The target is arsenate reductase from the PVC group of bacteria.

Target sequence: MNETRDRVGEPGGERRVSKLTLYGYKKCGTCKKAEKWLGEQGVDYTFVDITTDPPQRSVLKQAIEGERYEVKHLYNTSGKAYREGGWTEKRKTLSEAKQLDALAKNGRLIKRPIVTDGESFTIGFKEDVFAEVWG

Starting binder, the first parent sequence: EEEEEEEEEEEEELRYMAGLLYRLALAHGMEEYARLVAEAKNDPSASAEEKGRAYDRIREKLIKALGFEKEYDGDMNLEDFESLVERLIRKAQ

Computed backbone of the complex, before any changes:
Amino acid sequence: MNETRDRVGEPGGERRVSKLTLYGYKKCGTCKKAEKWLGEQGVDYTFVDITTDPPQRSVLKQAIEGERYEVKHLYNTSGKAYREGGWTEKRKTLSEAKQLDALAKNGRLIKRPIVTDGESFTIGFKEDVFAEVWG
Amino acid sequence: EEEEEEEEEEEEELRYMAGLLYRLALAHGMEEYARLVAEAKNDPSASAEEKGRAYDRIREKLIKALGFEKEYDGDMNLEDFESLVERLIRKAQ
């Protein structure tokens, strides 16, 4: 018998945990809360600095394709970049594509953290939402 | 026309930020900053955007006057700013 078969999904073996990416900022308290929650649950993740390596446009697009989030939820509306950029009015007139492009080019404009495994997404941190999506 | 709810949410966030600034200023005896926040909030000629920019300027100056520039990021979200304010209020008399 050739050794071409792998035993995937066998009961009693190790559980595979999807590796998450957390886009955040080291001085962000909300990001620290999210990281603490993930650590307490034993969930692996890679930390990416959202200010230097913001999510690409395609990742931001995926985040708003589900039912939980819309493009408006991607903005850090409390931030200086949002207000100085006039985004309250701009997001009402710009196409979704242009908004996603602008967000991908300015990580300070993006609400943090964004957590994803490539299929599911959370924006910001709420414990009940994290438990539902990552628990 | 269906954007009214989004504008209401942003205005509520601005009012909440103004409240945080007001409380922080009063807790530290910075009455002039509390007055500036109230004046910006109650200015009938200011749009929500103009009020928000005024709050940003007041916030930056107040944090600097209190000596906490190192803990401040102008792009911190509202939850993080709330947490900072609560810590700074606890440091007041």

Structures and binding outcomes in this document alike are computed inferences, not laboratory observations.

Round 1 makes two mutations in the binder's loop region, K70E and N77Q. Predicted affinity rises strongly, and the double mutant becomes the parent sequence. Binder residue 70 has no steady target contact with either side chain. At 77, asparagine only grazes the target, whereas the longer glutamine lies against target K111 and R112 and its side chain hydrogen-bonds to the backbone of R112. Binder E79 also moves its salt bridge from target K33 to K111. The extra reach of Q77 may explain part of the gain, but the two mutations are not separated.

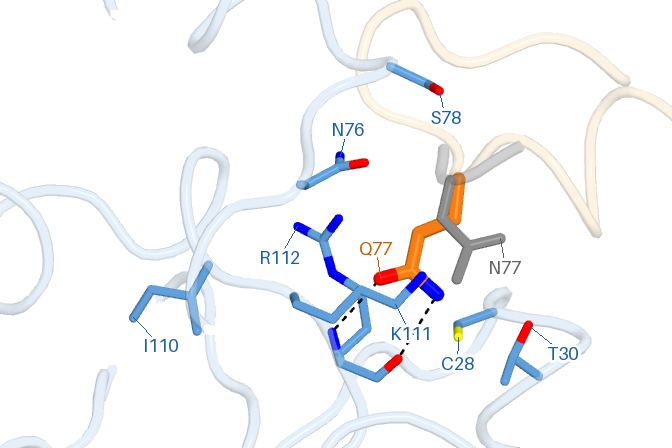
Close-up of N77Q, with the old side chain gray, the new one orange and target residues including T30, K111 and R112 blue. Throughout, dashed lines are the polar contacts of just the one model drawn; some don't hold up in repeat predictions, and the text doesn't count them.

Round 2 combines E6D in the binder's helix 1 with E49V and D56V in helix 3. The triple mutant is predicted to bind better and becomes the new parent sequence. E6 pairs with target K72 and R91 but sits near acidic E70 of the target; D6 keeps only the R91 salt bridge. V49 rests against target G86 and E89, where E49 made slight contact with R83 and G86. V56 gives up a salt bridge with target R83 for contact with K80 and R83. One plausible reason for the gain is that less negative charge now faces the target's own acids, E70 and E89.

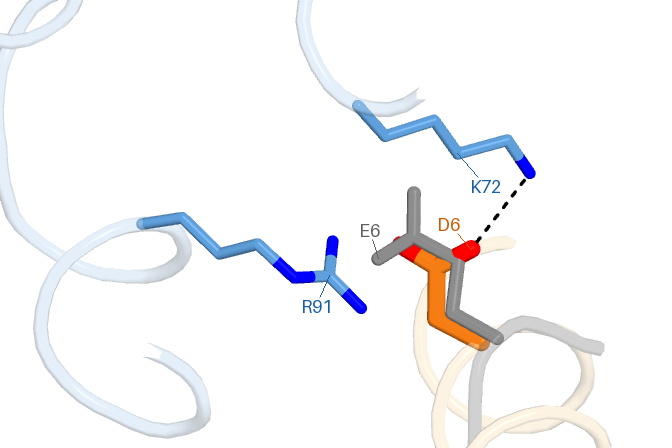
Close-up of E6D, with target K72 and R91.

Round 3 tests R59F in helix 3 and Q77D in the loop. Predicted affinity falls sharply, so the parent sequence stays. R59 had been hydrogen-bonding through its side chain to the backbone of target S78, and F59 finds no steady contact. D77 gains a salt bridge with target K111 and hydrogen bonds to T30, N76 and S78, but loses the contacts Q77 made with R112. Phenylalanine cannot replace arginine's polar contact, which may account for some of the loss.

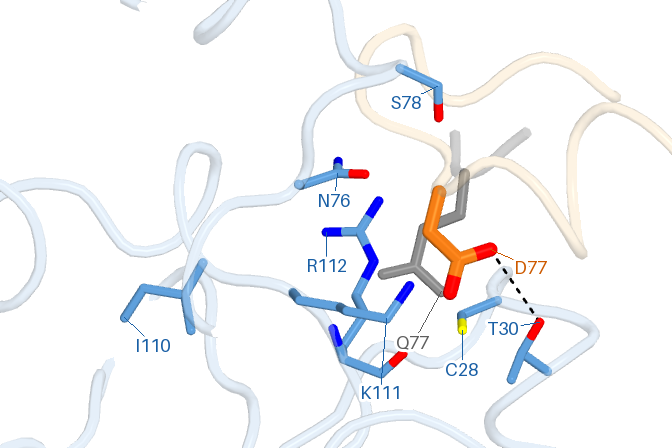
Close-up of Q77D, with target residues including T30, N76, K111 and R112.

Round 4 pairs G74D in the loop with L78E at the start of helix 4. Predicted affinity is essentially unchanged, and the parent sequence is kept. D74 retains the backbone-to-backbone hydrogen bond with target K80 and adds a salt bridge to it. E78, however, loses the backbone hydrogen bond and the close contact that L78 had with target S78. The gain at one position may offset the loss at the other.

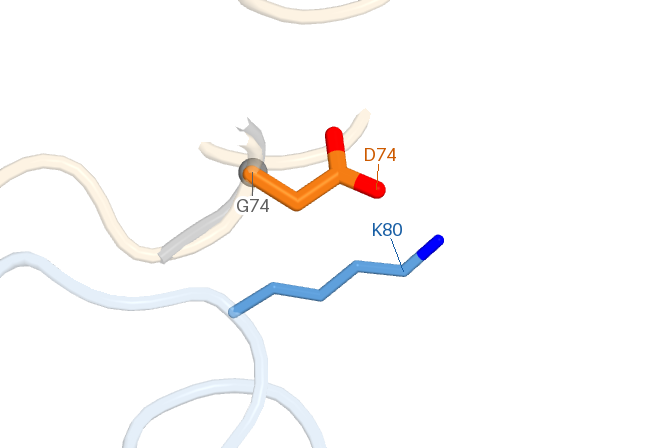
Close-up of G74D, with target K80.

Round 5 brings together E7Y in helix 1, E60Q in helix 3 and D75I in the loop. The variant is predicted to bind far worse and is dropped. In the parent sequence, E7 pairs with target K92, E60 with K80, and D75 with R108, while D75 also hydrogen-bonds to N76, K80, A81 and R112. The model does not place the variant reliably, so its new contacts cannot be read. All three mutations remove an acid that faces a basic target residue, a likely common cause.

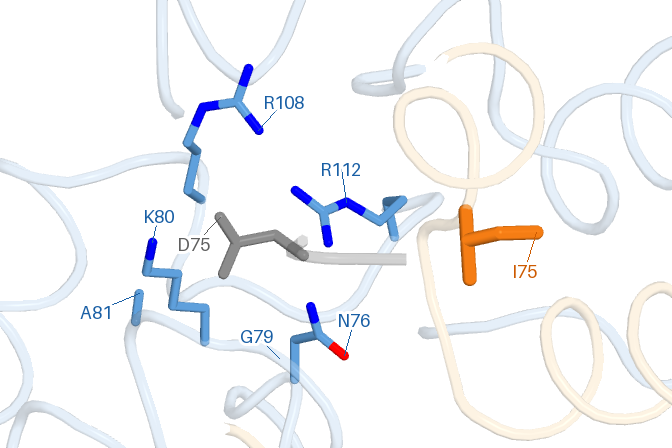
Close-up of D75I, with the variant laid onto the earlier design's pose and target residues including K80, A81, R108 and R112.

Round 6 changes R59D in helix 3, Q77Y in the loop and D80Q in helix 4. Predicted affinity drops steeply, and the parent sequence stands. D80 had been hydrogen-bonding to target T30 and to the backbone of G29 and T30, R59 to the backbone of S78, and Q77 to that of R112. The mutant's placement is too uncertain to show what replaces them. Disrupting three polar contacts at once could explain the result, without showing which matters most.

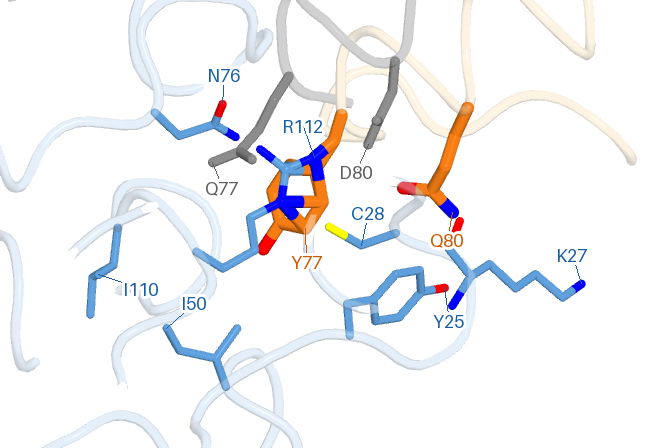
Close-up of Q77Y and D80Q, with target residues including Y25, K27, N76 and R112.

Round 7 introduces R59L, Q77Y and D80T. Again the variant is predicted to bind much worse, and it is not carried forward. The same three sets of parent contacts are at stake, and once more the model offers no dependable position for the new side chains. Leucine lacks the polar group that R59 used to reach target S78, and threonine lacks the charge of D80; either could contribute.

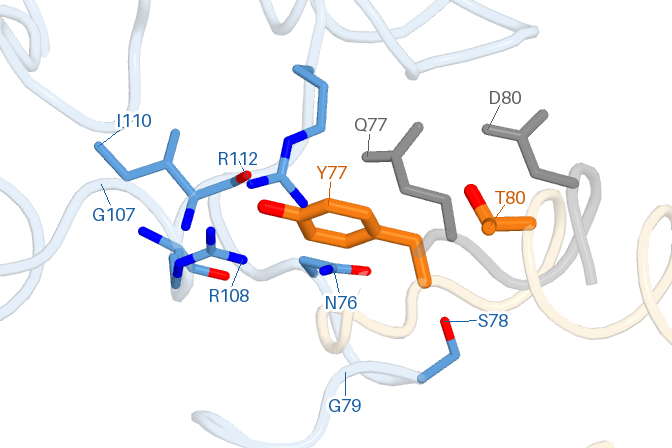
Close-up of Q77Y and D80T, with the variant laid onto the earlier design's pose and target residues including N76, S78, R108 and R112.

Round 8 joins E60A in helix 3 to Q77D in the loop. Predicted affinity falls, though less severely than in the previous three rounds, and the parent sequence remains. A60 has no steady contact, so the salt bridge with target K80 disappears. D77 hydrogen-bonds to target T30 but no longer reaches K111 or R112. Binder D73 gains a salt bridge with R112, evidently not enough to compensate. Loss of charge pairing at 60 is a reasonable partial explanation.

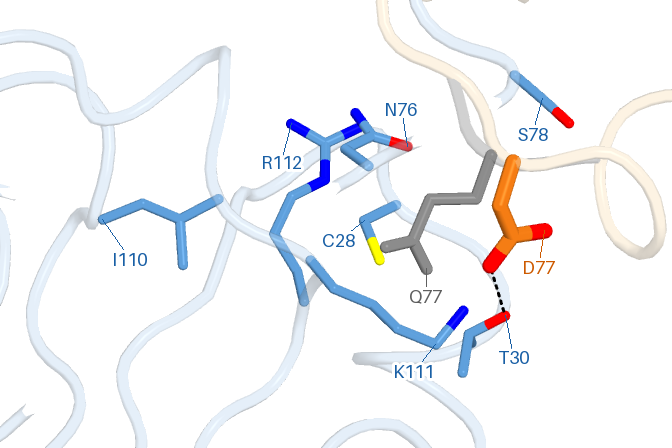
Close-up of Q77D, with target residues including T30, N76, K111 and R112.

Round 9 places E13H, L14Q and M17N together in helix 1. The variant is predicted to bind worse and is set aside. H13 still touches target T77 and S78 but loses E13's salt bridge with R83 and its hydrogen bond to the S78 backbone. Q14 makes less contact with R83 than L14 did, and N17 loses M17's contact with S78. Nearby, binder E10 also loses its contacts with target Y82, T88 and R91. Removing the acid at 13 may weaken the match to basic R83.

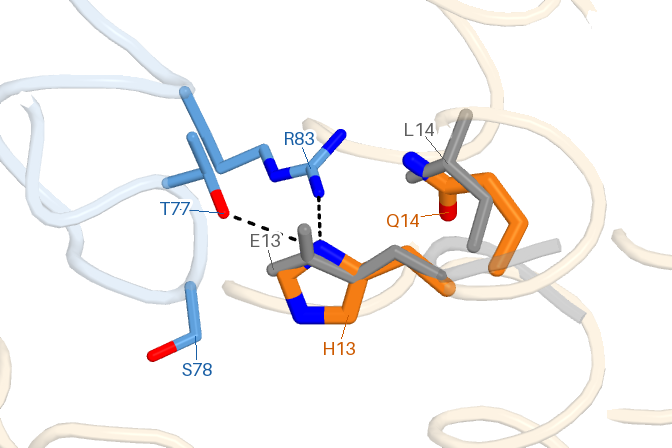
Close-up of E13H and L14Q, with target T77, S78 and R83.

Round 10 couples M17E in helix 1 with G74P in the loop. Predicted affinity rises, and this variant becomes the parent sequence. E17 exchanges M17's contact with target S78 for a salt bridge with R83. P74 keeps the backbone hydrogen bond with target K80 and adds side-chain contact with it. Some pairings disappear, including E9 with K72 and E10 with R83, yet the overall prediction improves. An acid opposite basic R83 is a plausible contributor, though the share of each mutation is unknown.

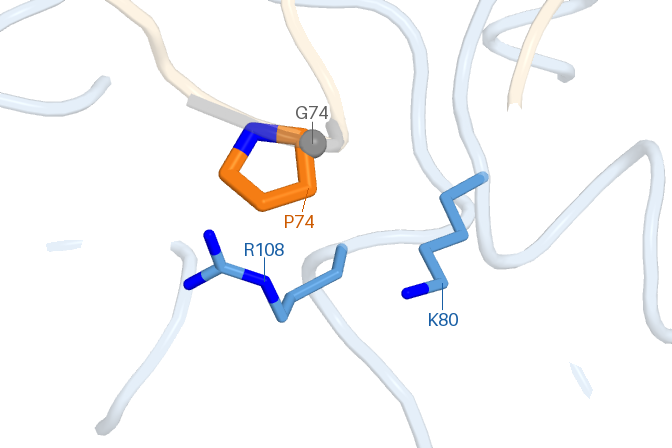
Close-up of G74P, with target K80 and R108.

Round 11 tries E60Y in helix 3 with E70Q and P74N in the loop. Predicted affinity declines, leaving the parent sequence in place. Y60 has no steady contact where E60 formed a salt bridge with target K80. Q70 gains a backbone hydrogen bond to target K27, and N74 preserves both the hydrogen bond and the contact with K80. The lost charge pair at 60 is therefore the clearest candidate, but not a proven one.

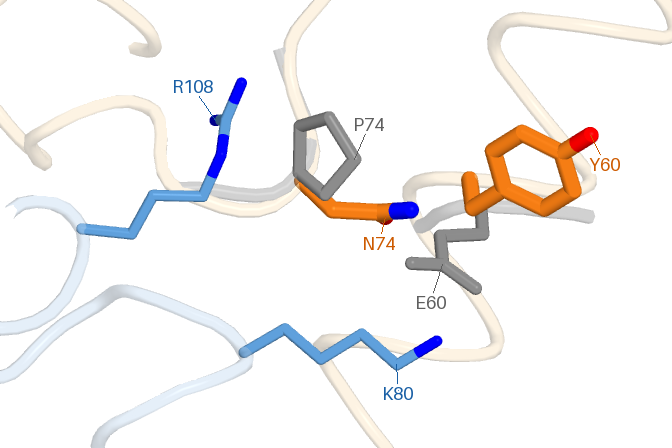
Close-up of P74N and E60Y, with target K80 and R108.

Round 12 makes E3Q in helix 1, Y55F in helix 3 and E79D in helix 4. Predicted affinity stays about level, and the parent sequence is retained. Q3 has a lighter contact with target K92 than E3, while residue 55 touches R83 only slightly in either form. D79 loses E79's salt bridge with target K111, perhaps because its side chain is shorter. That pairing appears to add little here.

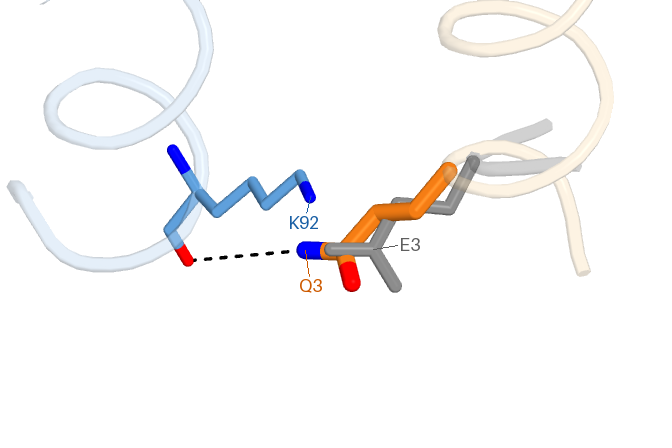
Close-up of E3Q, with target K92.

Round 13 combines D6E in helix 1, R59P in helix 3 and P74G in the loop. The variant is predicted to bind far worse, and the parent sequence holds. E6 keeps D6's contacts with target K72 and R91, and G74 keeps the backbone hydrogen bond with K80 but not proline's side-chain contact. P59 loses the hydrogen bond to S78, and binder G52 and R53 lose hydrogen bonds to target R83 and E84. Proline tends to disrupt helices, which fits these losses, but the round does not isolate it.

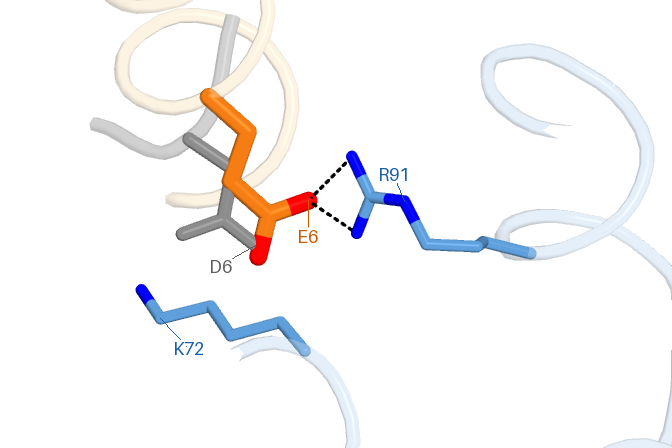
Close-up of D6E, with target K72 and R91.

Round 14 tests E3K in helix 1 and A48E in helix 3. There is no meaningful change in predicted affinity, so neither mutation is carried forward. K3 touches target K92 more lightly than E3 did, and residue 48 only brushes target T88 before and after. Both positions seem to lie where contact is too slight to matter much.

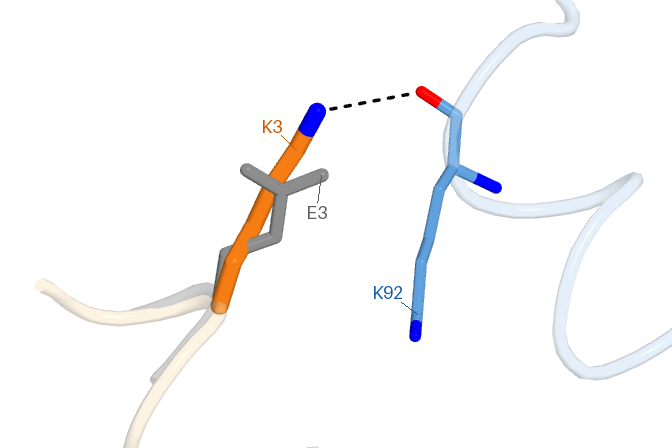
Close-up of E3K, with target K92.

Round 15 pairs L14A in helix 1 with L78E in helix 4. Predicted affinity falls, and the parent sequence is unchanged. A14 loses a slight contact with target R83, while E78 keeps the backbone hydrogen bond to S78. These small differences do not clearly explain the decline.

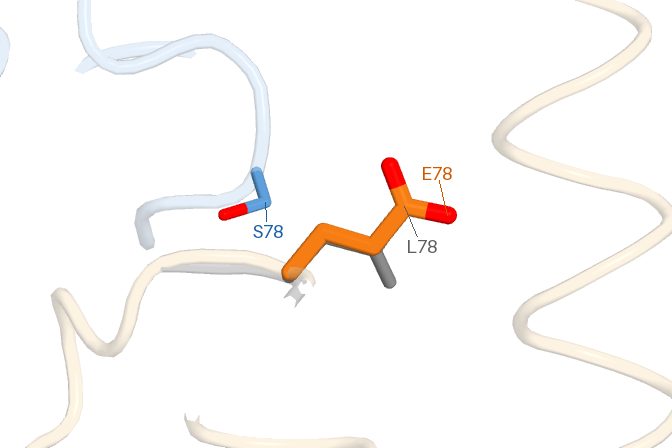
Close-up of L78E, with target S78.

Round 16 changes two neighbors in helix 1, E2N and E3Q. Predicted affinity is effectively the same, and the parent sequence stays. N2 removes a negative charge near target E70, while Q3 weakens contact with K92. Relief at one site may balance the loss at the other.

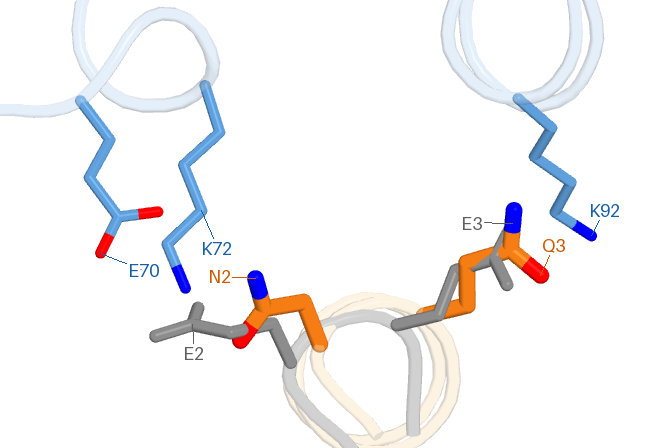
Close-up of E3Q and E2N, with target E70, K72 and K92.

Round 17 unites E10L in helix 1, G52R in helix 3 and Q77H in the loop. Predicted affinity falls heavily, and the variant is rejected. L10 loses every steady contact E10 made: hydrogen bonds to target Y82 and T88 and a salt bridge with R91. R52 crowds target R83 with like charge, while H77 keeps the hydrogen bond to the R112 backbone but not the contact with K111. Replacing an acid with a nonpolar residue beside R91 is a likely part of the problem.

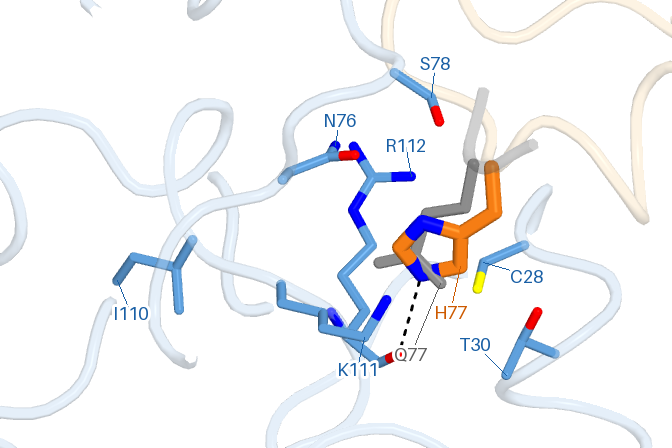
Close-up of Q77H, with target residues including T30, K111 and R112.

The best predicted design overall is the round 10 variant, which differs from the starting binder by E6D, M17E, E49V, D56V, K70E, G74P and N77Q. Its predicted affinity is far above that of the start.

Final binder sequence: EEEEEDEEEEEEELRYEAGLLYRLALAHGMEEYARLVAEAKNDPSASAVEKGRAYVRIREKLIKALGFEEEYDPDMQLEDFESLVERLIRKAQ

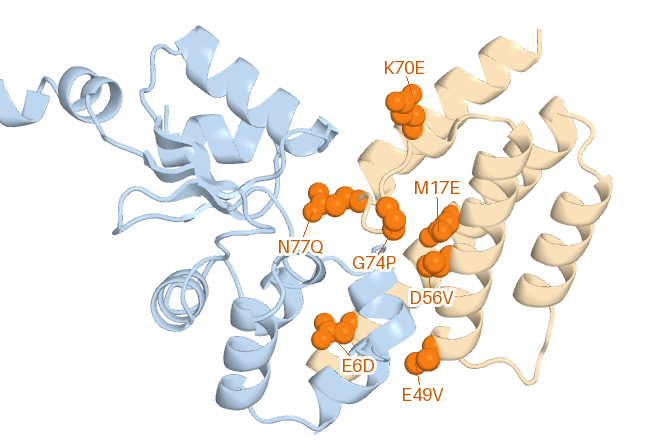
The whole final complex, with the target pale blue, the binder pale orange and the side chains that differ from the start shown as orange spheres.

This target presents a largely basic surface, and the predictions favor a binder that meets it with well-placed acids. In helix 1, D6, E7, E10 and E17 pair with target K72, K92, R91 and R83. In helix 3, E60 pairs with K80; all three rounds that replace it are predicted to bind worse, always alongside other mutations. In the loop, D73 and D75 face R108 and R112. Acids are not useful everywhere: near target E70 and E89, less negative charge may help, and V49 and V56 belong to a variant predicted to improve.

Polar reach matters too. Q77 contacts K111 and R112, and every round replacing it with D, Y or H is predicted to lose affinity. R59 reaches the S78 backbone, and D80 holds G29 and T30; replacements at both coincide with large predicted losses. P74 is favored, though only in combination, and its backbone link to K80 survives every replacement whose contacts could be read. Positions 2, 3, 48, 55 and 79 tolerate the changes tried. The predictions advise against swapping the contacting acids for nonpolar or aromatic residues, putting proline at 59, or adding positive charge beside R83. Because nearly all these mutations were tested in groups, each lesson is a lead for single-mutation tests rather than a settled rule.